The target is a TNase-like domain-containing protein from Sulfurimonas.

Target sequence: MFIIPLFALDAKEPTMMMVKRGINNSLQEFQIAPYYSFVCKPYGVVTLDEVLNSKETDKECKNTLQKFYIQNPRLYNLYRRYLKRKSFYHVEYLDKSCLVHAKGELTFSEILLQNGIALIDKGFKDEIYNARFKSAQKSAETWKRGMFSDQKVLSCMKRFY

Starting minibinder: MIFRARFRYKNLERLLELVRELIDAFEEAISEMPDYEFFLEMRVSRDGDTYVLDVVWEYRRRR

Modelled complex:
């Protein structure tokens, strides 16, 4: 019988995808096969990049967020440091979002939250990640990282995310 | 080379769109890389209110 065993897809096999390219902190392209790649956003969060690029965000807030990134190039380029092109990561895809394990068990969503350039998505519910994401965002709030160091940025983000 | 991926969708229609895209990409790979053997396996399952698509994509040079 020439049938590949169904357990070849069981949960013990790693789900590894290559970063084809990073676009910004909100959008990465992953490749899983020749002639197939896809773009996704970080799971369970809304980034400054998303708000900056949204048609719903007014001109004043777009200027505010752009100036923030000009003044904070390390945060603007955060995705480049953690999601290296042509490197492989554990990735799970859900409805255009990716849960990416960027540094051991630490997800890229948590890295973004810890650095204060994302907020937990409204209505986000995940039995495993709710507490972890809340803790990551709290850390950024406590230590005044990213948007939590700049009231104009925080106000714009909360108004349009 | 073996690629393994897991996709989760709350909407079955979105999962079916991905299945179509993968089949189209598979056919293109076969056409453009005749020196290779290709294998594509897809498995659909449910985990609560979420549909799960597990993909195995393998290819190797023909002998």
């Amino acid at each position: 019988m020439f049938i590949i065993p169904l357990f070849a897809l069981d949960a013990k096999e790693p789900t590894m995808m290559m970063v084809k390219r990073g676009i910004n902190n909100s959008l990465q392209e992953f490749q899983i096969a020749p002639y197939y790649s896809f773009v996704c956003k970080p799971y369970g969060v809304v980034t400054l990049d998303e708000v900056l690029n949204s048609k719903e965000t007014d001109k004043e807030c777009k200027n505010t967020l752009q100036k923030f990134y000009i003044q904070n190039p390390r945060l603007y380029n955060l995705y480049r440091r953690y999601l290296k092109r042509k490197s492989f990561y554990h990735v799970e895809y859900l409805d255009k979002s990716c849960l990416v394990h960027a540094k051991g068990e630490l997800t890229f969503s948590e890295i973004l939250l810890q650095n204060g350039i994302a907020l937990i998505d409204k209505g986000f519910k995940d039995e495993i990640y709710n507490a972890r994401f809340k803790s990551a965002q709290k850390s950024a709030e406590t230590w005044k990282r990213g948007m939590f160091s700049d009231q104009k940025v925080l106000s714009c983000m909360k108004r349009f995310y | 080379m073996i690629f393994r991926a897991r996709f989760r969708y709350k909407n079955l229609e979105r999962l079916l769109e991905l299945v179509r895209e993968l089949i189209d990409a598979f056919e293109e790979a076969i056409s453009e890389m005749p020196d290779y053997e290709f294998f594509l396996e897809m498995r659909v399952s449910r985990d609560g209110d979420t549909y799960v698509l597990d993909v195995v994509w393998e290819y190797r040079r023909r002998r």

Every structure and binding outcome here is a computed prediction, and none has been measured.

## Mutant 1: Y9H, E32L

Y9H with E32L is predicted to weaken binding. In the starting binder, Y9 on the first strand rests against target Y93 and D95, while E32 on the helix lies against target Y35. The mutant has no reliable placement on the target, so neither mutation can be singled out.

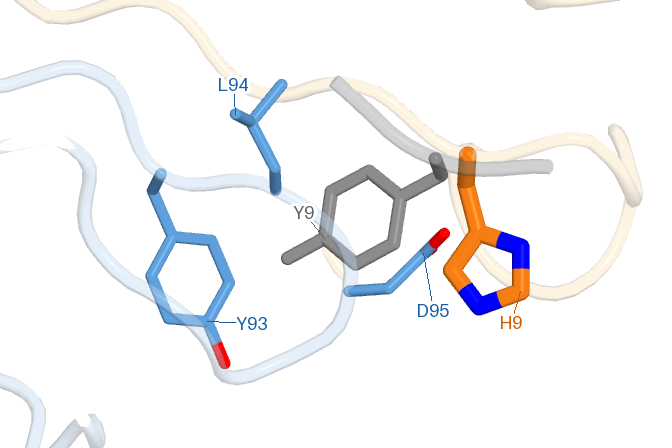
Y9H beside target Y93, L94 and D95, with the old side chain gray, the new one orange and target residues blue. Only one of the repeated predictions is pictured each time, with dashes for its possible hydrogen bonds; the text follows the consensus of the predictions, so the two can differ.

## Mutant 2: K10N, E21M, R43F

Computed binding goes down with K10N, E21M and R43F. Binder K10 hydrogen-bonds to target D95 through its backbone, E21 hydrogen-bonds to target Y36, and R43 has no steady partner. Methionine cannot replace glutamate's hydrogen bond, a plausible cost, but the mutant's position is too uncertain to tell.

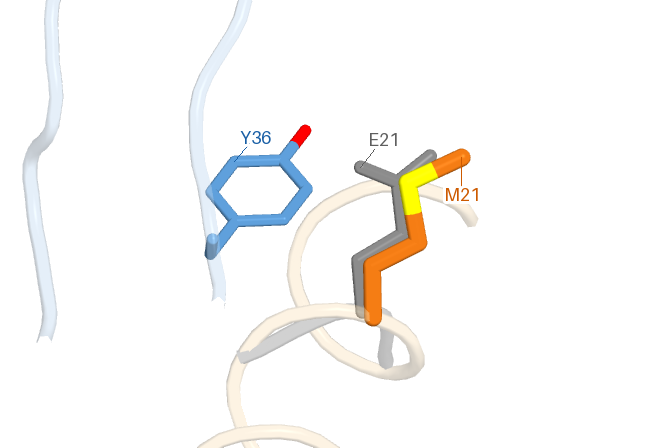
E21M beside target Y36.

## Mutant 3: F3H, R8K

The F3H, R8K mutant is predicted to bind worse. Both sit on the binder's first strand, where F3 touches target I32, A33 and F88. R8 pairs its backbone with target Y93 and D95 and forms a salt bridge to target E92. Again, no dependable complex emerges to show which change matters.

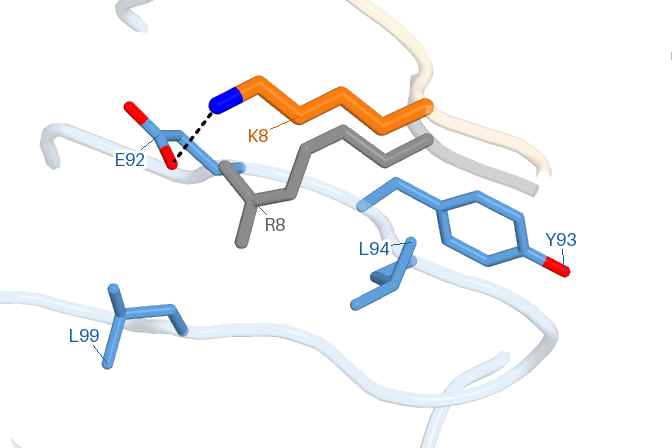
R8K with target E92, Y93, L94 and L99.

## Mutant 4: Y9F, E32K

Y9F with E32K is predicted to strengthen binding, and this becomes the best design so far. Without the hydroxyl, F9 keeps target Y93 but leaves D95, which binder K10 now leans against. K32 lies on target Y35 as the glutamate did. The gain comes despite losing R8's salt bridge and binder R6's backbone bond to target Y93. A plain ring may suit position 9, though the charge reversal could equally be responsible.

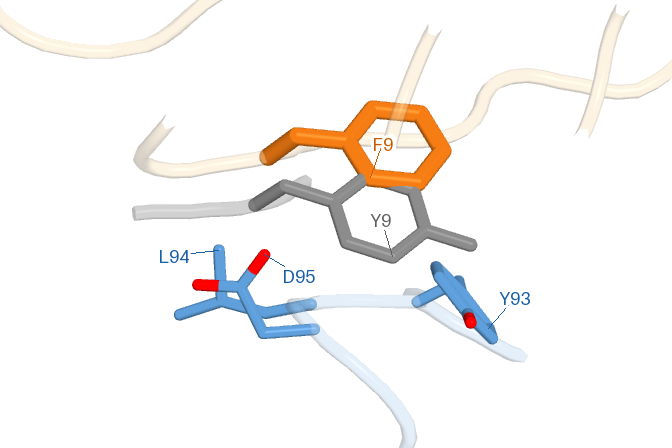
Y9F beside target Y93, L94 and D95.

## Mutant 5: F7Y

With F7Y alone, computed binding falls sharply. Binder F7, on the first strand, nestles among target M17, I32, F38 and Y93, and the tyrosine version finds no convincing fit. This largely hydrophobic pocket probably has neither room nor a partner for a hydroxyl.

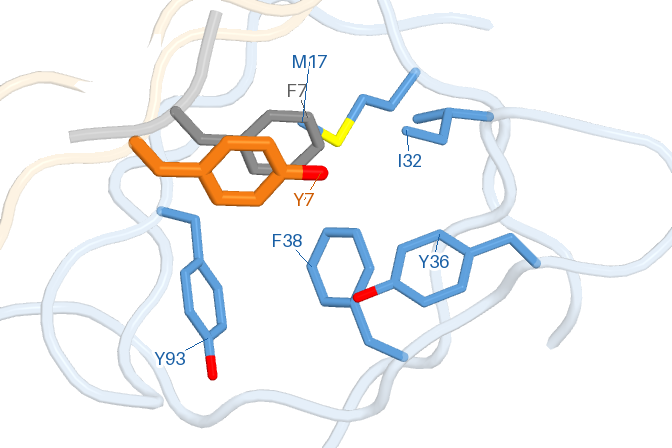
F7Y among target M17, I32, Y36, F38 and Y93.

## Mutant 6: K10H

K10H is predicted to bind far more tightly and is carried forward. In the loop after the binder's first strand, histidine keeps lysine's packing and backbone bond with target D95. It adds a further hydrogen bond to D95 and contact with target L94. The compact ring seems to serve both the polar and the greasy neighbor better than a flexible lysine.

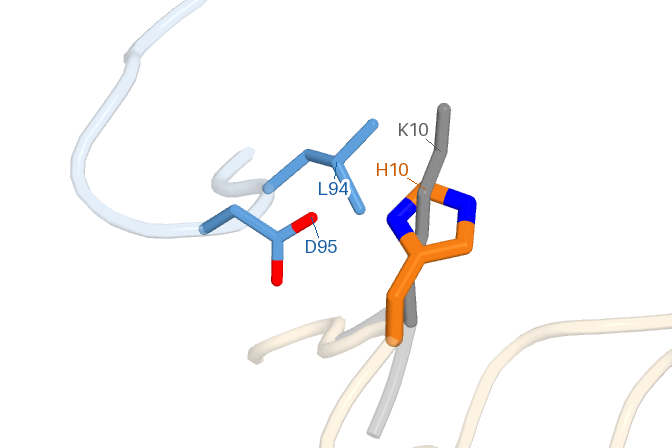
K10H beside target L94 and D95.

## Mutant 7: R14D, E28T

Computed binding goes up with R14D and E28T, and both are kept. On the binder's helix, R14 sat near the like-charged target K96. Aspartate removes that repulsion but brings its own charge close to target D95, while T28 retains the contact with target Y35. The trade may be favorable, but the contacts give no clear explanation.

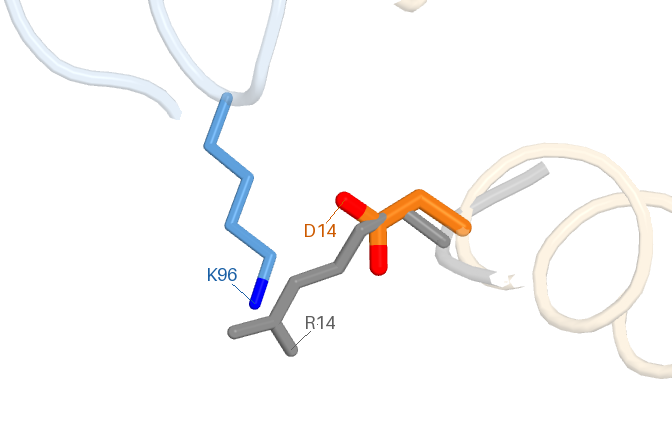
R14D near target K96.

## Mutant 8: F3H, D24A, Y59F

Together, F3H, D24A and Y59F are predicted to bind better, giving a new best design so far. H3 gives up the phenylalanine's contacts, F59 on the third strand leaves target P34, and helix position 24 has no steady partner before or after. Binder W57 gains target I32, while binder R4 and M33 lose contacts. Such losses hardly explain an improvement, but they suggest that packing at positions 3 and 59 is dispensable in this background.

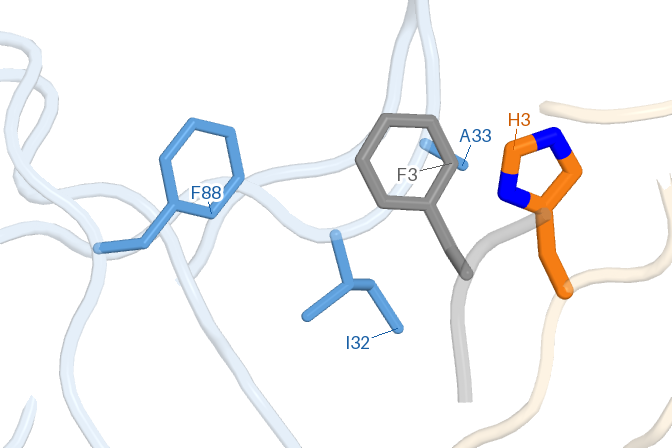
F3H with target I32, A33 and F88.

## Mutant 9: R8Q, L18V

R8Q with L18V is predicted to bind more weakly. Q8 preserves the strand pairing and the contact with target L94, and adds a hydrogen bond to the backbone of target Y93. On the helix, L18 had been resting on Y93, whereas the shorter valine only grazes target Y36. That lost reach is a plausible cause, though the glutamine may contribute.

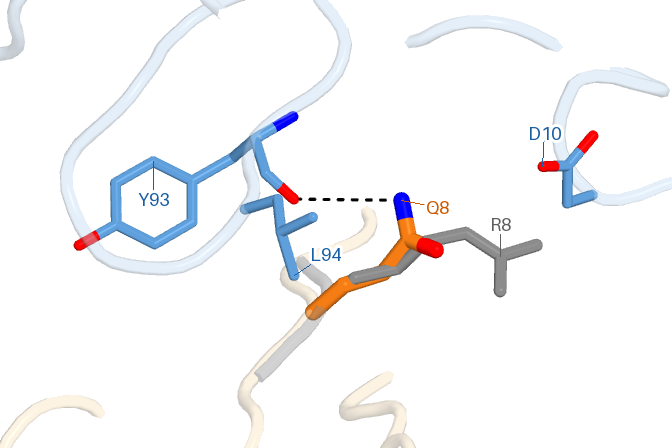
R8Q with target D10, Y93 and L94.

## Mutant 10: R8K, L22I

Computed binding drops for R8K with L22I. K8 makes the same contacts as arginine, and I22 on the helix still meets target Y36. Elsewhere, binder L18 loses target Y93, A25 loses target Y35, and R6 loses its backbone bond to target T15, although H3 and M33 gain contacts. Isoleucine's branching near the backbone may change how the helix sits.

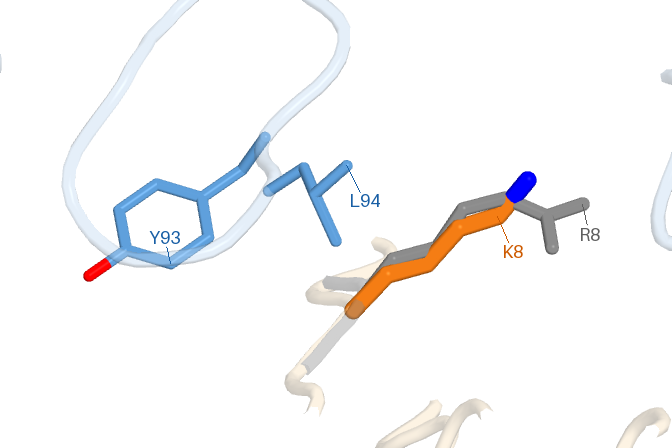
R8K beside target Y93 and L94.

## Mutant 11: R8Q, T28R

Pairing R8Q with T28R is predicted to weaken binding. Q8 again adds its bond to the backbone of target Y93, and R28 still lies against target Y35, so the contacts do not account for the decline. Both glutamine mutants fare worse, which casts suspicion on Q8, but each carries another mutation.

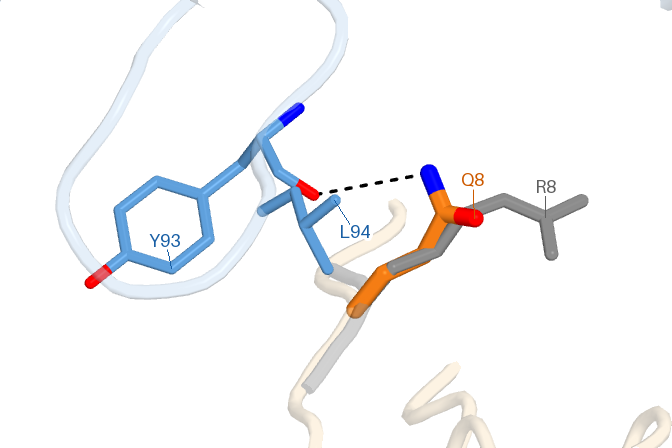
R8Q beside target Y93 and L94.

## Mutant 12: S31R

S31R leaves computed binding essentially unchanged and is not kept. Neither side chain at this helix position holds a steady contact with the target, which probably explains the indifference. Binder E41 and V56 pick up target L6 without evident benefit.

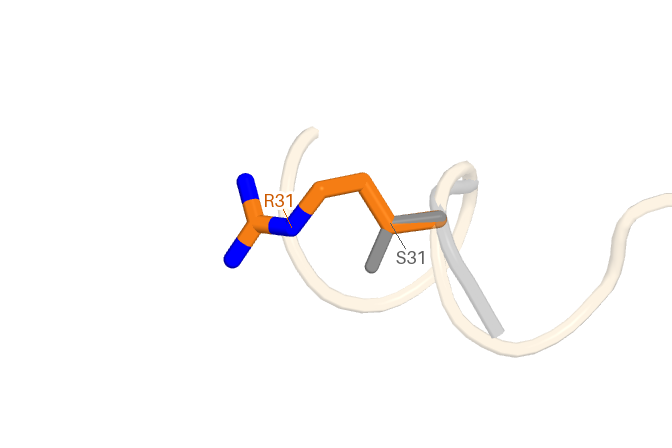
S31R, with no target residue close enough to be drawn.

## Mutant 13: R8K

On its own, R8K is predicted to bind about as well as the best design so far, which keeps its arginine. Lysine preserves the backbone bonds to target Y93 and D95 and the packing on target L94, so either long, basic side chain appears to serve. This points to L22I as the likelier liability in mutant 10.

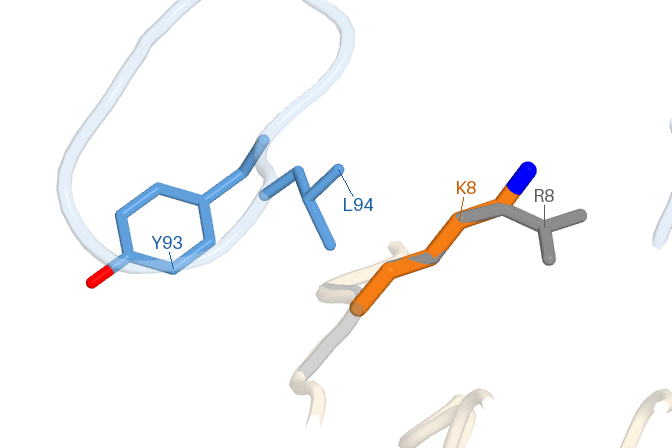
R8K beside target Y93 and L94.

## Mutant 14: L18A, F26Y, T28L

The helix mutations L18A, F26Y and T28L send computed binding down. A18 cannot reach target Y93, Y26 loses a faint touch on target A33, and L28 stays on target Y35. The binder shifts, gaining contacts through A5 and M33 but losing E21's hydrogen bond to target Y36 and W57's hold on target I32. Shortening position 18 may again have unseated the helix.

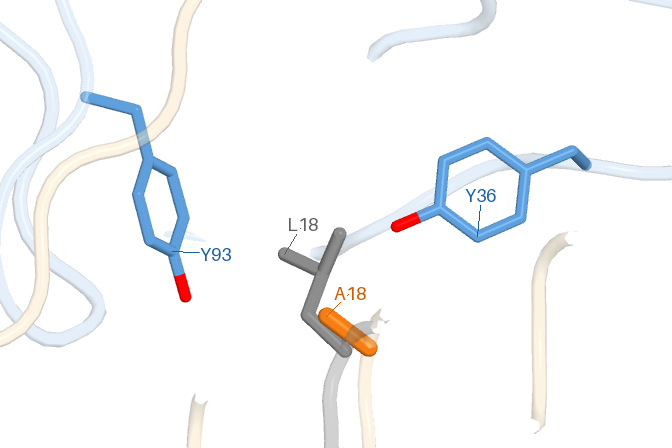
L18A with target Y36 and Y93.

## Mutant 15: L18A, W57F

L18A with W57F is also predicted to bind worse. Alanine again leaves target Y93, and the smaller ring at 57, on the third strand, keeps target A33 but trades I32 for P34. The binder's first strand gains some packing, but the hydrogen bonds from binder E21 and R6 disappear. Every shortening of L18 has accompanied a decline, although none was tested alone.

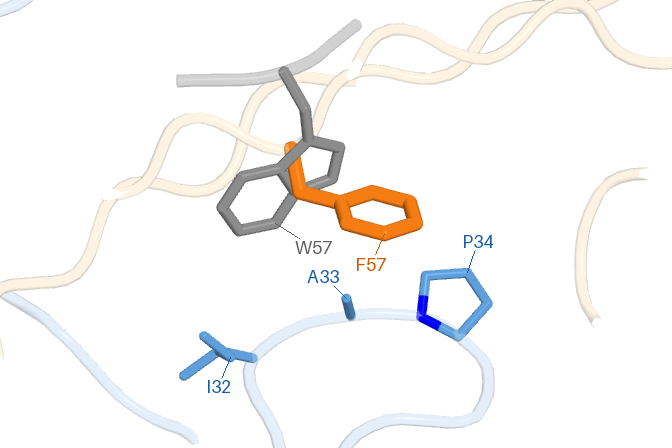
W57F beside target I32, A33 and P34.

## Mutant 16: F9Y, E41Q

F9Y with E41Q is predicted to bind more weakly. The restored tyrosine hydrogen-bonds to target Y93 and touches D95, and Q41 on the second strand gains target P5 and L9. Binder D14 also moves away from target D95. However, binder L18 slips from target Y93 to Y36, which may outweigh those gains. The result fits a preference for phenylalanine at 9 without isolating it.

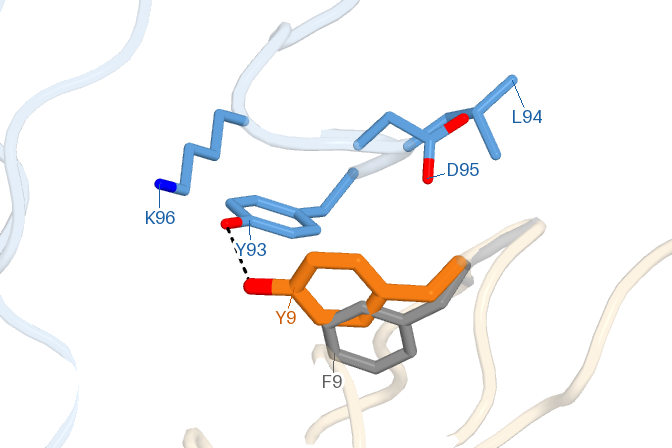
F9Y with target Y93, L94, D95 and K96.

## What the target wants

The best design overall is mutant 8, which carries F3H, Y9F, K10H, R14D, D24A, E28T, E32K and Y59F and is predicted to bind far better than the starting binder.

Final sequence: MIHRARFRFHNLEDLLELVRELIAAFETAISKMPDYEFFLEMRVSRDGDTYVLDVVWEFRRRR

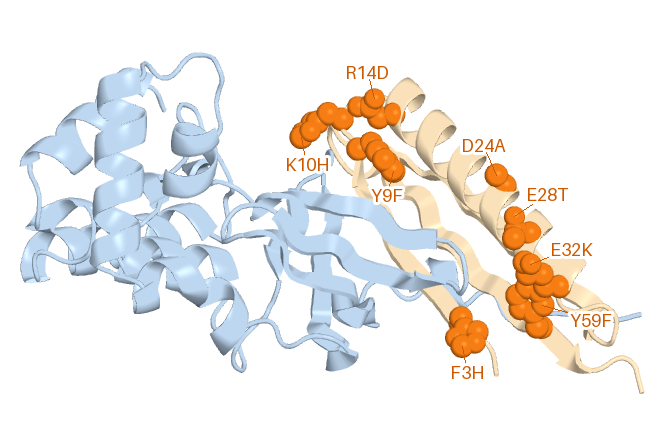
The final complex, with the target pale blue, the binder pale orange and side chains that differ from the start as orange spheres.

The predictions favor a binder strand that pairs, through the backbone of position 8, with target Y93 and D95. Arginine and lysine both work there. The clearest preferences, each tested alone, are phenylalanine at 7, against target I32, F38 and Y93, and histidine at 10, packing on target L94 and hydrogen-bonding to D95.

More tentatively, they favor F9 and a full-length L18 against target Y93, and W57 over target I32 and A33. The binder's helix covers target Y35 and Y36, with E21 supplying a hydrogen bond, L22, A25 and A29 providing nonpolar packing, and T28 and K32 lying along Y35.

Above all, the predictions argue against a hydroxyl on the ring at 7. With less certainty, they disfavor smaller residues at 18, isoleucine at 22 and glutamine at 8. Extra contacts alone are a poor guide, since several mutants gain them while computed binding stays level or falls.